The target is a STAS/SEC14 domain-containing protein from Hymenobacteraceae.

Target sequence: MVILKNWLITISYEPADDIMFAKLPNVEEFGARELKHALEVVSENVVSYVVKNLLLDSSDVSVVKMEDRVYHATVKDFILKLTSTQLERLARLNNSIQNLESRAVSTVTEIFHQENSKIQFRAFNDKEAAMDWLRTPKFTDPL

Starting minibinder sequence: SSEEEEEDRKRLELAEKYLRELRRNPEKAEKLVNKIMQKLGILVEGNPELQAQYAEVSRKMLRYLANENNVEAMYRILKPFIEKVREALSQ

Predicted structure:
């Protein structure tokens, strides 16, 4: 079910699977603030719907022109917000036109590790593979 | 801050560039209107009057994009709104 659609972001939520899907904007030109705004909207909806599984579609996102420092700060703010939520898994769909940006995956992975976050993160090139992972009941055992 | 004012000015220039491209490239209307509306959405932050107008413009753009023959109608709405945003940034 689509719960939000505007010029920056499309968000849908499937309660049966407890999966939120968010399509991030194409931000090729001077788009750091647009990306930040889109990610803030995603995090607000993760909170509002108490989402456990999030699929971020970054397939149209090109951050080649964005400075590493700006990109890192933007992603860090987002991950920190998510860490305070009930989110358990984050799947990222990589940019399908420009091969996987290793910066994006390594930045997210590094931040989750530094924050000792409970959130499991994986990057995918295929949407169905990402959906399969998010549907699989393999979350942490209580120790 | 003067850095945010410079960024907003550049963002507005991009919206104006995309508007010129819209008239010259009607087959790219969905892409170009999307880019224009993304830039304008950021520019109207903090201005409730412009945000209300942006919401009305947004509804009209969605309606016209469902009908691909209305590029000129979209241009006639977007151009004056961009000029209003330009005026607001000058203050």
């Amino acid at each position: 079910m689509v719960i939000l659609k505007n010029w920056l972001i499309t968000i849908s939520y499937e309660p049966a699977d407890d999966i939120m899907f968010a399509k991030l904007p194409n931000v090729e030109e001077f788009g750091a603030r647009e990306l930040k705004h889109a990610l803030e909207v995603v995090s607000e909806n993760v909170v509002s719907y108490v989402v456990k599984n999030l699929l971020l579609d970054s397939s149209d996102v090109s951050v080649v022109k964005m400075e590493d420092r700006v990109y890192h700060a933007t992603v860090k703010d987002f991950i920190l917000k998510l860490t305070s939520t009930q989110l358990e898994r984050l799947a990222r769909l990589n940019n399908s036109i420009q091969n996987l940006e290793s910066r994006a995956v390594s930045t997210v992975t590094e931040i989750f590790h530094q924050e000792n976050s409970k959130i499991q993160f994986r990057a995918f090139n295929d949407k169905e593979a990402a959906m399969d992972w998010l549907r699989t009941p393999k979350f942490t055992d209580p120790l | 801050s003067s850095e945010e004012e410079e960024e907003d000015r550049k963002r507005l220039e991009l919206a104006e560039k995309y508007l010129r491209e819209l008239r010259r490239n009607p087959e790219k209307a969905e892409k170009l209107v999307n880019k224009i509306m993304q830039k304008l959405g950021i520019l109207v932050e903090g201005n409730p009057e412009l945000q209300a107008q942006y919401a009305e413009v947004s509804r009209k753009m969605l309606r016209y994009l469902a009908n691909e023959n209305n590029v000129e109608a979209m241009y006639r709405i977007l151009k004056p709104f961009i000029e209003k945003v330009r005026e607001a940034l000058s203050q």

Every structure and binding outcome described here is a computational prediction, and none has been measured.

The first variant is Glu7Phe/Ile42Tyr, and it is predicted to bind the target far worse than the starting design. Originally the binder's Glu7, in helix 1, rests against target Phe30, while its Ile42, in helix 2, lies against target Arg33, Glu34 and His37. Two aromatic rings may be more bulk than these sites can take, but the variant has no reliable modelled placement, so its contacts cannot tell us. Neither edit is kept.

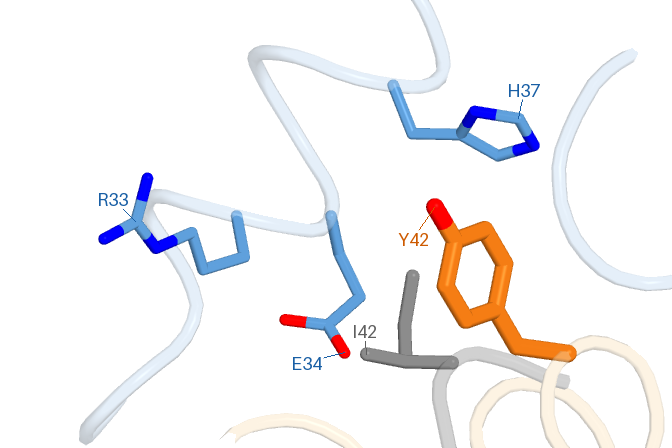
Ile42Tyr beside target Arg33, Glu34 and His37, with the old side chain in gray, the new one in orange and the target's residues in blue. Throughout, dashed lines are the polar contacts of just the one model drawn; the description keeps to bonds found in a majority of the models.

Introduced into the starting design, Lys10Glu/Tyr54Trp is a predicted setback for binding. The binder's Lys10, in helix 1, lies against target Phe30, and its Tyr54, in helix 3, only grazes target Trp7. Glutamate reverses the charge of lysine and offers less hydrocarbon to an aromatic ring, while tryptophan needs more room than tyrosine. Again the complex is too uncertain to show which matters, and both edits are dropped.

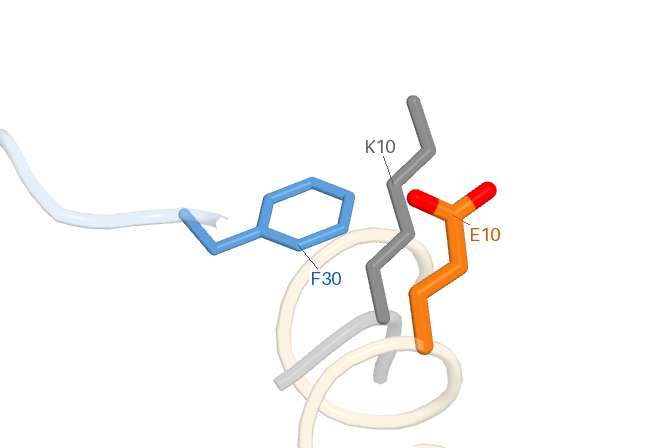
Lys10Glu beside target Phe30.

For Lys35Arg/Met61Phe, the model expects binding to fall. Lys35, in the binder's helix 2, forms a salt bridge with target Glu28, and Met61, in helix 3, sits against target Trp7. Arginine preserves the charge but changes its shape, and phenylalanine replaces a flexible chain with a rigid ring. With no dependable arrangement of the two proteins, the cause stays open. The starting design remains the best so far.

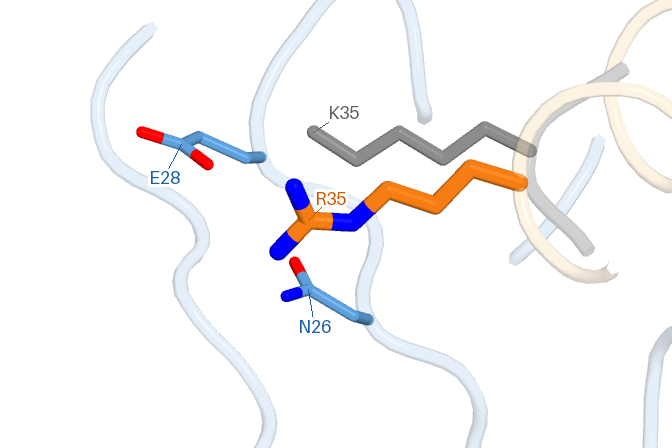
Lys35Arg near target Asn26 and Glu28.

Once Glu7Asp/Asn34Gln is introduced, the binder is predicted to bind more tightly. Each edit changes a side chain's length by one methylene. The binder's Asp7 still touches target Phe30, and its Gln34, in helix 2, both hydrogen bonds to the backbone of target Trp7 and lies against that residue, just as asparagine does. The fit may be subtly better, but the contacts do not explain the gain. Both edits carry forward.

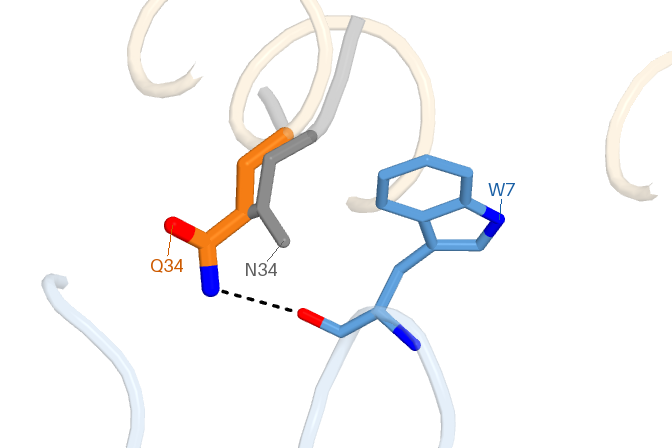
Asn34Gln beside target Trp7.

Where Glu45Asn is made, the binder's predicted affinity slips. Glu45, in a loop after the binder's helix 2, forms a salt bridge with target Arg33 in the best design so far. Asparagine is shorter and uncharged, and it hardly reaches that arginine. The likely cost is giving up an interaction with nothing to replace it, so Glu45 stays.

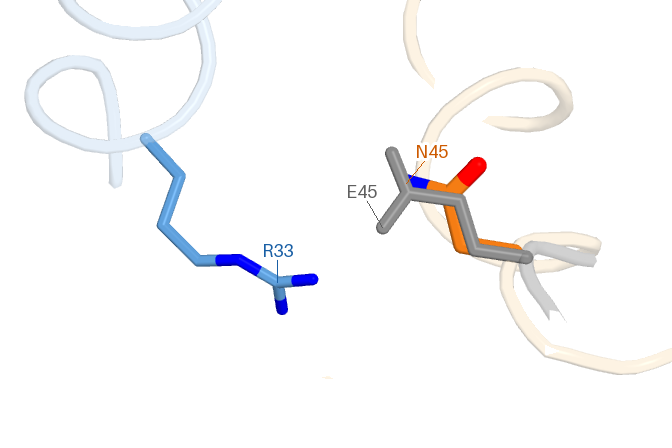
Glu45Asn beside target Arg33.

Here is how the Met61Ala variant fares: it is predicted to bind about as well as the best design so far. Even alanine's methyl group remains in contact with target Trp7, suggesting that the length of methionine is dispensable. The salt bridge from binder Lys35 to target Glu28 also disappears without evident cost. With nothing gained, Met61 is retained.

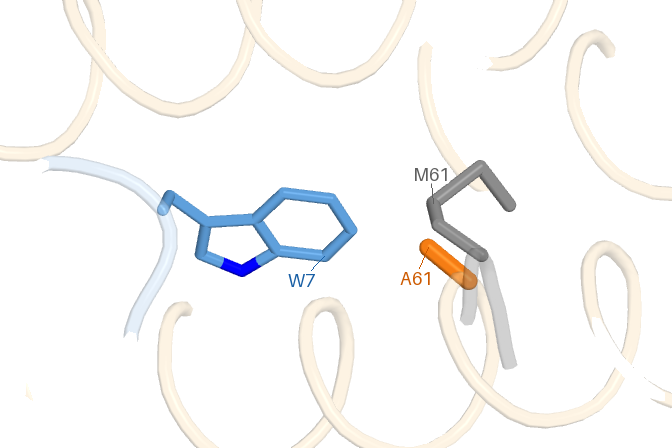
Met61Ala beside target Trp7.

Introducing Leu14Gln/Lys35Ala is a large setback for predicted binding. The binder's Leu14, in helix 1, lies against target Glu29, which the more polar glutamine only skims. Ala35 gives up the bridge to target Glu28 and finds no lasting partner. Binder Asp7 and Arg11 also leave target Phe30, and Lys17 loses its salt bridge to target Glu29. Since the Lys35 bridge seems expendable in the previous variant, we can suspect that Leu14 helps seat helix 1, though it is not tested alone. The pair is discarded.

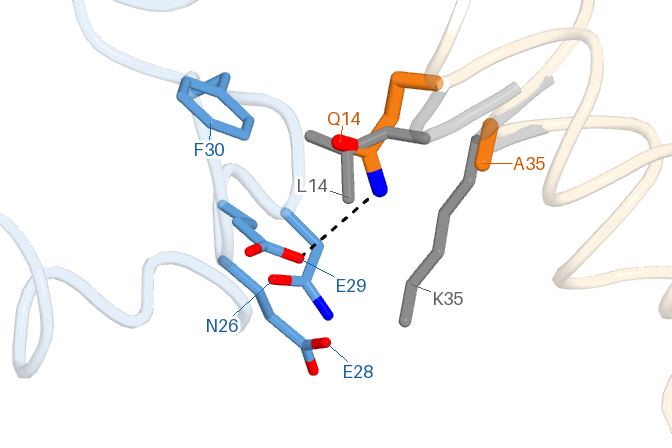
Leu14Gln/Lys35Ala near target Asn26, Glu28, Glu29 and Phe30.

With Ile42Val/Leu65Ile, the model expects binding to fall. The binder's Val42 still meets target Arg33 and Glu34, and Ile65, in helix 3, still meets target Trp7. Elsewhere, binder Tyr18 stops resting against target Glu29. Valine has one carbon fewer than isoleucine, and isoleucine branches earlier than leucine, so a looser fit is plausible, but these contacts do not establish it. Neither edit is kept.

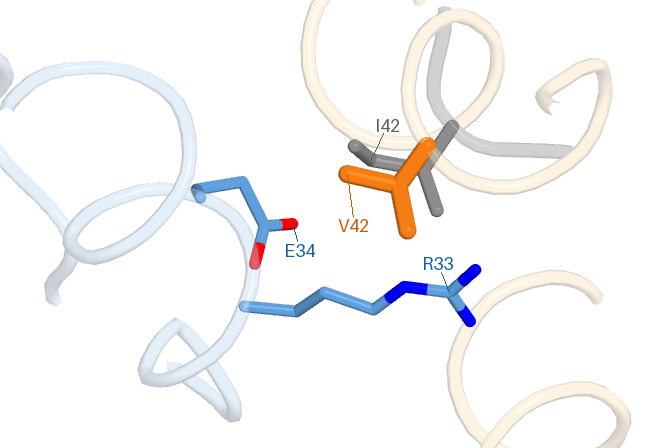
Ile42Val beside target Arg33 and Glu34.

Once Leu62Lys is introduced, the modelled binding is neither clearly tighter nor weaker. This position in the binder's helix 3 touches target Trp7 with either side chain. Lysine has a long hydrocarbon stem, which can probably stand in for leucine against the ring. Notice that a charged residue can still supply a nonpolar contact. The best design so far is unchanged.

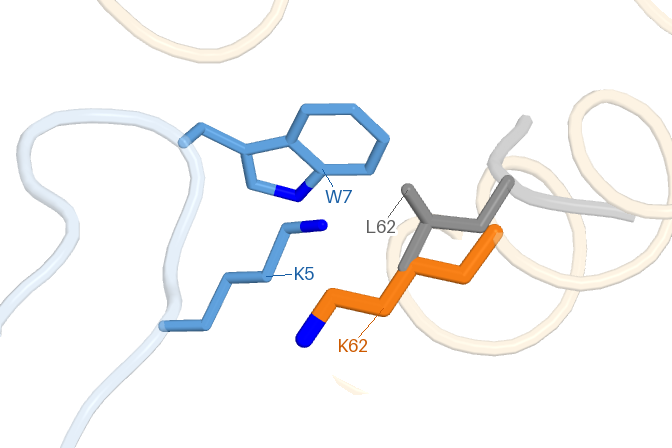
Leu62Lys near target Lys5 and Trp7.

Where Arg11Gly/Leu62Glu is made, predicted affinity climbs. Arg11, in the binder's helix 1, lies against target Phe30, whereas glycine scarcely touches it. Glu62 maintains the contact with target Trp7. Binder Gln38, in helix 2, moves from target Trp7 to a hydrogen bond with the backbone of target Asn26, and Glu45 loses its bridge to target Arg33. In the starting design Arg11 sits close to that same Arg33, so removing a repulsion between positive charges may help, although this pair cannot separate the two edits. Both carry forward.

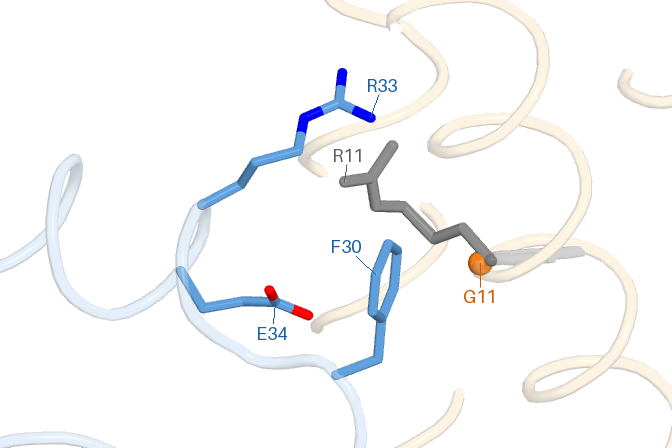
Arg11Gly near target Phe30, Arg33 and Glu34.

The result for the Gly11Tyr variant is that it is predicted to bind the target better. Where glycine offers almost nothing, the binder's Tyr11 lies against target Phe30, Arg33 and Glu34, and hydrogen bonds to the Phe30 backbone and to Glu34. Binder Gln38 gains a hydrogen bond to target Glu34, and Glu45 gains one to target His37. Tyrosine probably suits this site because it combines a broad ring with a hydroxyl group and carries no charge to repel Arg33. This becomes the best design so far.

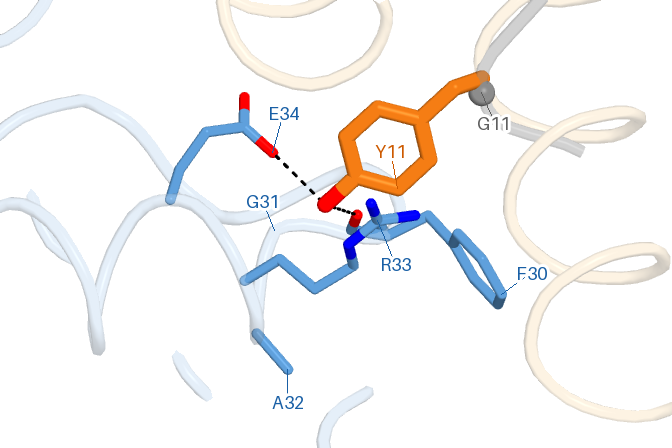
Gly11Tyr beside the target segment from Phe30 to Glu34.

Introduced into this binder, Glu45Tyr is predicted to be a neutral change. The hydrogen bond to target His37 gives way to a ring resting on that histidine, while binder Leu14 loses contact with target Glu29. One kind of interaction seems to substitute for another. Perhaps position 45 mainly needs enough reach to engage the target, which the earlier asparagine lacks. Glu45 stays.

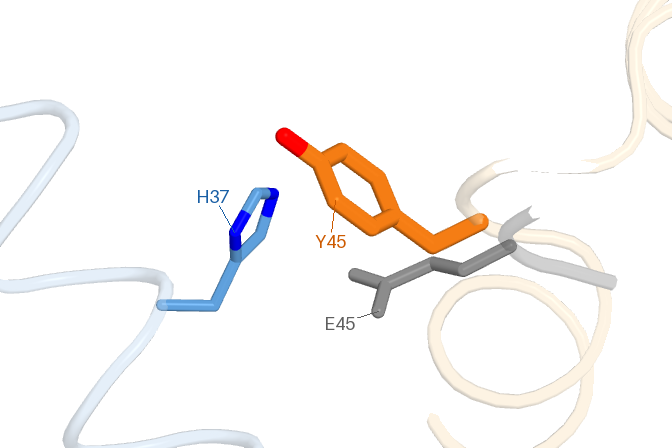
Glu45Tyr beside target His37.

For Gln38His/Ser58Arg, the model expects binding to fall sharply. The binder's Gln38 hydrogen bonds to the target's Asn26 backbone and Glu34, but histidine instead meets the Trp7 backbone and Leu8. Ser58, in the binder's helix 3, hydrogen bonds to target Trp7, and arginine keeps the contact without that bond. Binder Val33 and Gln34 lose Trp7, while Ile42 and Tyr54 pick it up. The larger side chains appear to disturb how the tryptophan is seated, and the pair is dropped.

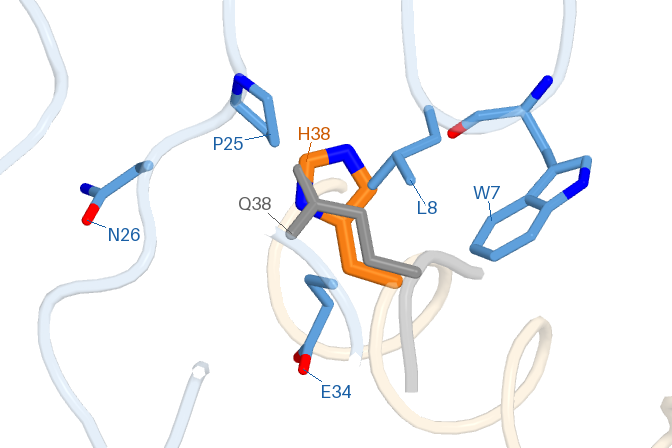
Gln38His near target Trp7, Leu8, Pro25, Asn26 and Glu34.

Once Tyr11Gln/Glu62Arg is introduced, the binder is expected to bind more weakly. Its Gln11 keeps the hydrogen bond to the target's Phe30 backbone, but loses the bond to Glu34 and all the ring's close contacts. Arg62 still touches target Trp7. Binder Asp7 trades target Phe30 for a salt bridge with Arg33, Leu14 gains Phe30, and Tyr18 no longer rests on target Glu29. Given the earlier tolerance of lysine at 62, the missing ring is the likelier cause. Neither edit is kept.

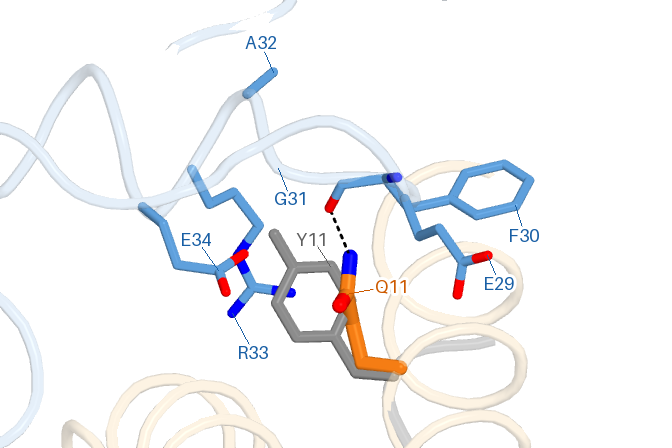
Tyr11Gln beside the target segment from Glu29 to Glu34.

Where Tyr11Arg is made, predicted affinity drops steeply. The binder's Arg11 touches target Phe30, but lacks tyrosine's hydrogen bonds and puts a positive charge near target Arg33. Binder Asp8 loses its salt bridge to that arginine, and Gln38 swings from target Asn26 and Glu34 back to Trp7 and Leu8. This single edit isolates the preference for tyrosine over the original arginine, and it supports the inference that like charges are unwelcome here. Tyr11 stays.

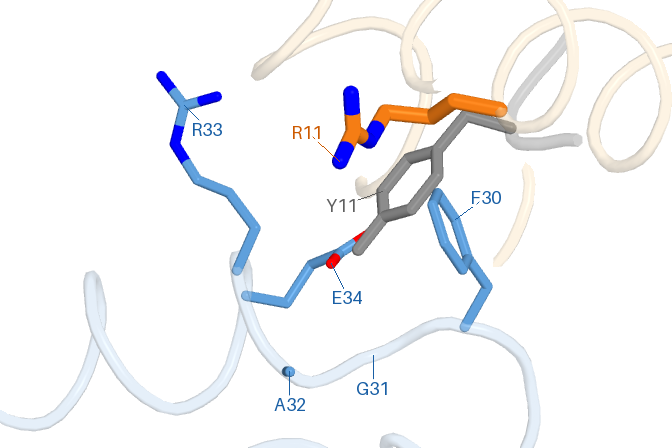
Tyr11Arg beside the target segment from Phe30 to Glu34.

As for the Asp8Ser/Gln38Ser variant, it is predicted to bind the target worse. At position 8 in the binder's helix 1, the salt bridge with target Arg33 becomes a hydrogen bond. Ser38 still bonds to target Glu34 but no longer to the Asn26 backbone. Binder Glu4 and Lys35 form bridges to target Arg33 and Glu28, respectively, yet Asp7 and Lys10 leave target Phe30 and Tyr11 loses its bond to that residue's backbone. The new bridges apparently cannot repay the losses, and both edits are dropped.

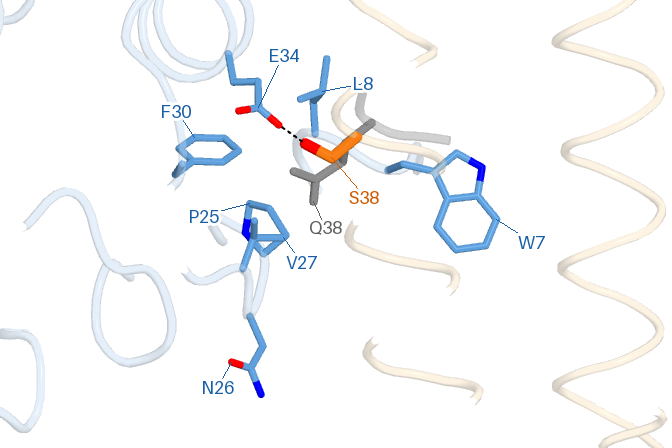
Gln38Ser near target Trp7, Leu8, Asn26, Phe30 and Glu34.

Introducing Val33Ile/Leu65Ile is a neutral change for predicted binding. The binder's position 33, in helix 2, and position 65 both remain against target Trp7, while Leu14 loses contact with target Glu29. The tryptophan seems to tolerate small changes among its aliphatic neighbors. This also hints that Ile42Val causes the earlier decline of Ile42Val/Leu65Ile, though the backgrounds differ. Neither edit carries forward.

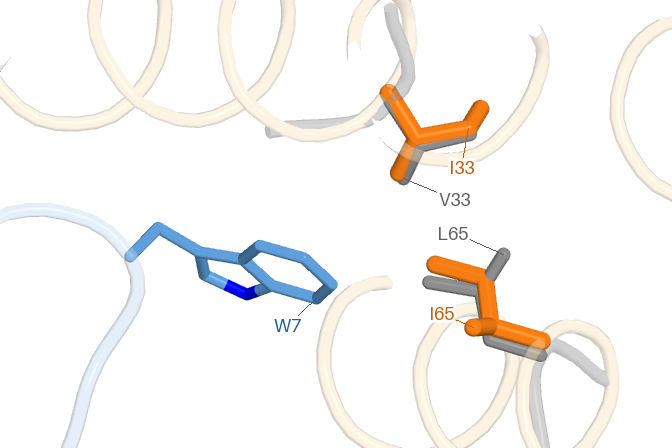
Val33Ile/Leu65Ile beside target Trp7.

For Tyr18Arg/Lys39His, the model expects a large fall in binding. Tyr18, in the binder's helix 1, rests on and hydrogen bonds to target Glu29, but arginine finds no stable partner despite its complementary charge. Lys39, in helix 2, bonds to the backbone of target Glu29 and Phe30 and forms a salt bridge with Glu34. Histidine, shorter and mostly uncharged, only brushes Glu34. Binder Leu14 and Lys17 also lose target Glu29, and Gln34 loses its bond to the target's Trp7 backbone. The hold on this target loop seems to unravel, and the pair is discarded.

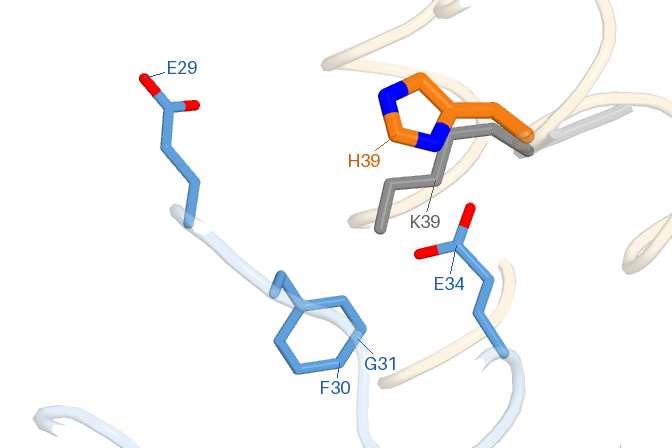
Lys39His near target Glu29, Phe30, Gly31 and Glu34.

Once Lys10Tyr/Ile42Glu is introduced, the binder is predicted to be weaker. Its Tyr10 touches target Phe30, as lysine does. Glu42 keeps the contacts with target Arg33 and Glu34, adds a backbone hydrogen bond with Arg33, and both touches and hydrogen bonds to target His37. These added contacts do not explain the decline. Partly burying a carboxylate near target Glu34 may be costly, but Lys10Tyr could also be responsible. Neither edit is kept.

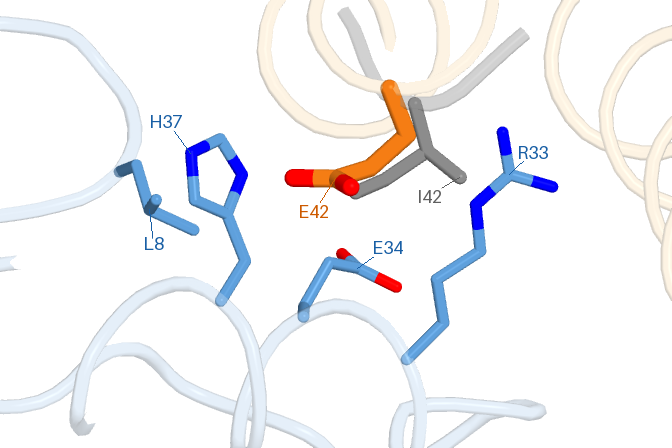
Ile42Glu near target Leu8, Arg33, Glu34 and His37.

The best design overall comes from the Gly11Tyr variant and differs from the start by Glu7Asp/Arg11Tyr/Asn34Gln/Leu62Glu. It is predicted to bind far better than the starting design, with a confidently modelled interface.

Final sequence: SSEEEEDDRKYLELAEKYLRELRRNPEKAEKLVQKIMQKLGILVEGNPELQAQYAEVSRKMERYLANENNVEAMYRILKPFIEKVREALSQ

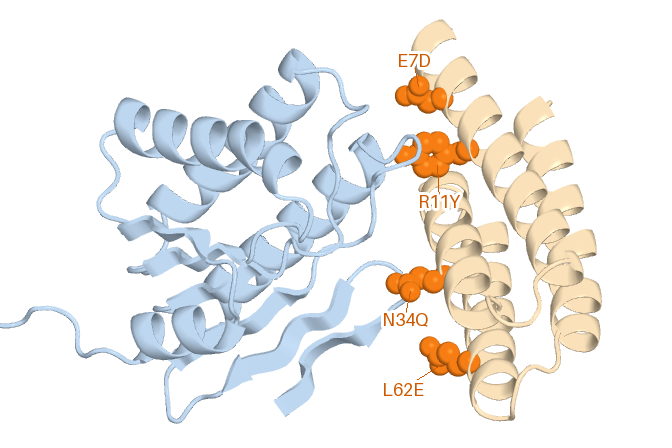
The whole final complex, with the target in pale blue, the binder in pale orange and the side chains that differ from the start as orange spheres.

The predictions favor a binder that surrounds target Trp7 and grips the stretch from Glu29 to His37. Around the tryptophan, they favor aliphatic side chains at binder positions 33 and 65, Met37 alongside, and hydrogen bonds from Gln34 and the small Ser58. Positions 61 and 62 are more forgiving, with alanine tolerated at 61 and charged residues with hydrocarbon stems at 62.

The clearest preference is for tyrosine at binder position 11, where a neutral ring and hydroxyl engage target Phe30, Arg33 and Glu34. Around it, the favored design sets Asp7 and Lys10 against target Phe30, pairs Asp8 with target Arg33, and meets target Glu29 with Leu14, Lys17 and Tyr18. It uses the long polar side chains of Gln38 and Lys39 to reach the target's backbone and Glu34, nonpolar Ile42 against target Arg33 and Glu34, and glutamate or tyrosine at 45 to reach target His37. Many of these preferences come from paired edits or untested positions and are less certain.

The predictions argue against arginine at binder position 11, beside target Arg33, and against a short asparagine at 45. More tentatively, they discourage bulk at 58, replacing Ile42, and any edit that gives up the hydrogen bonds of Tyr18, Gln38 or Lys39.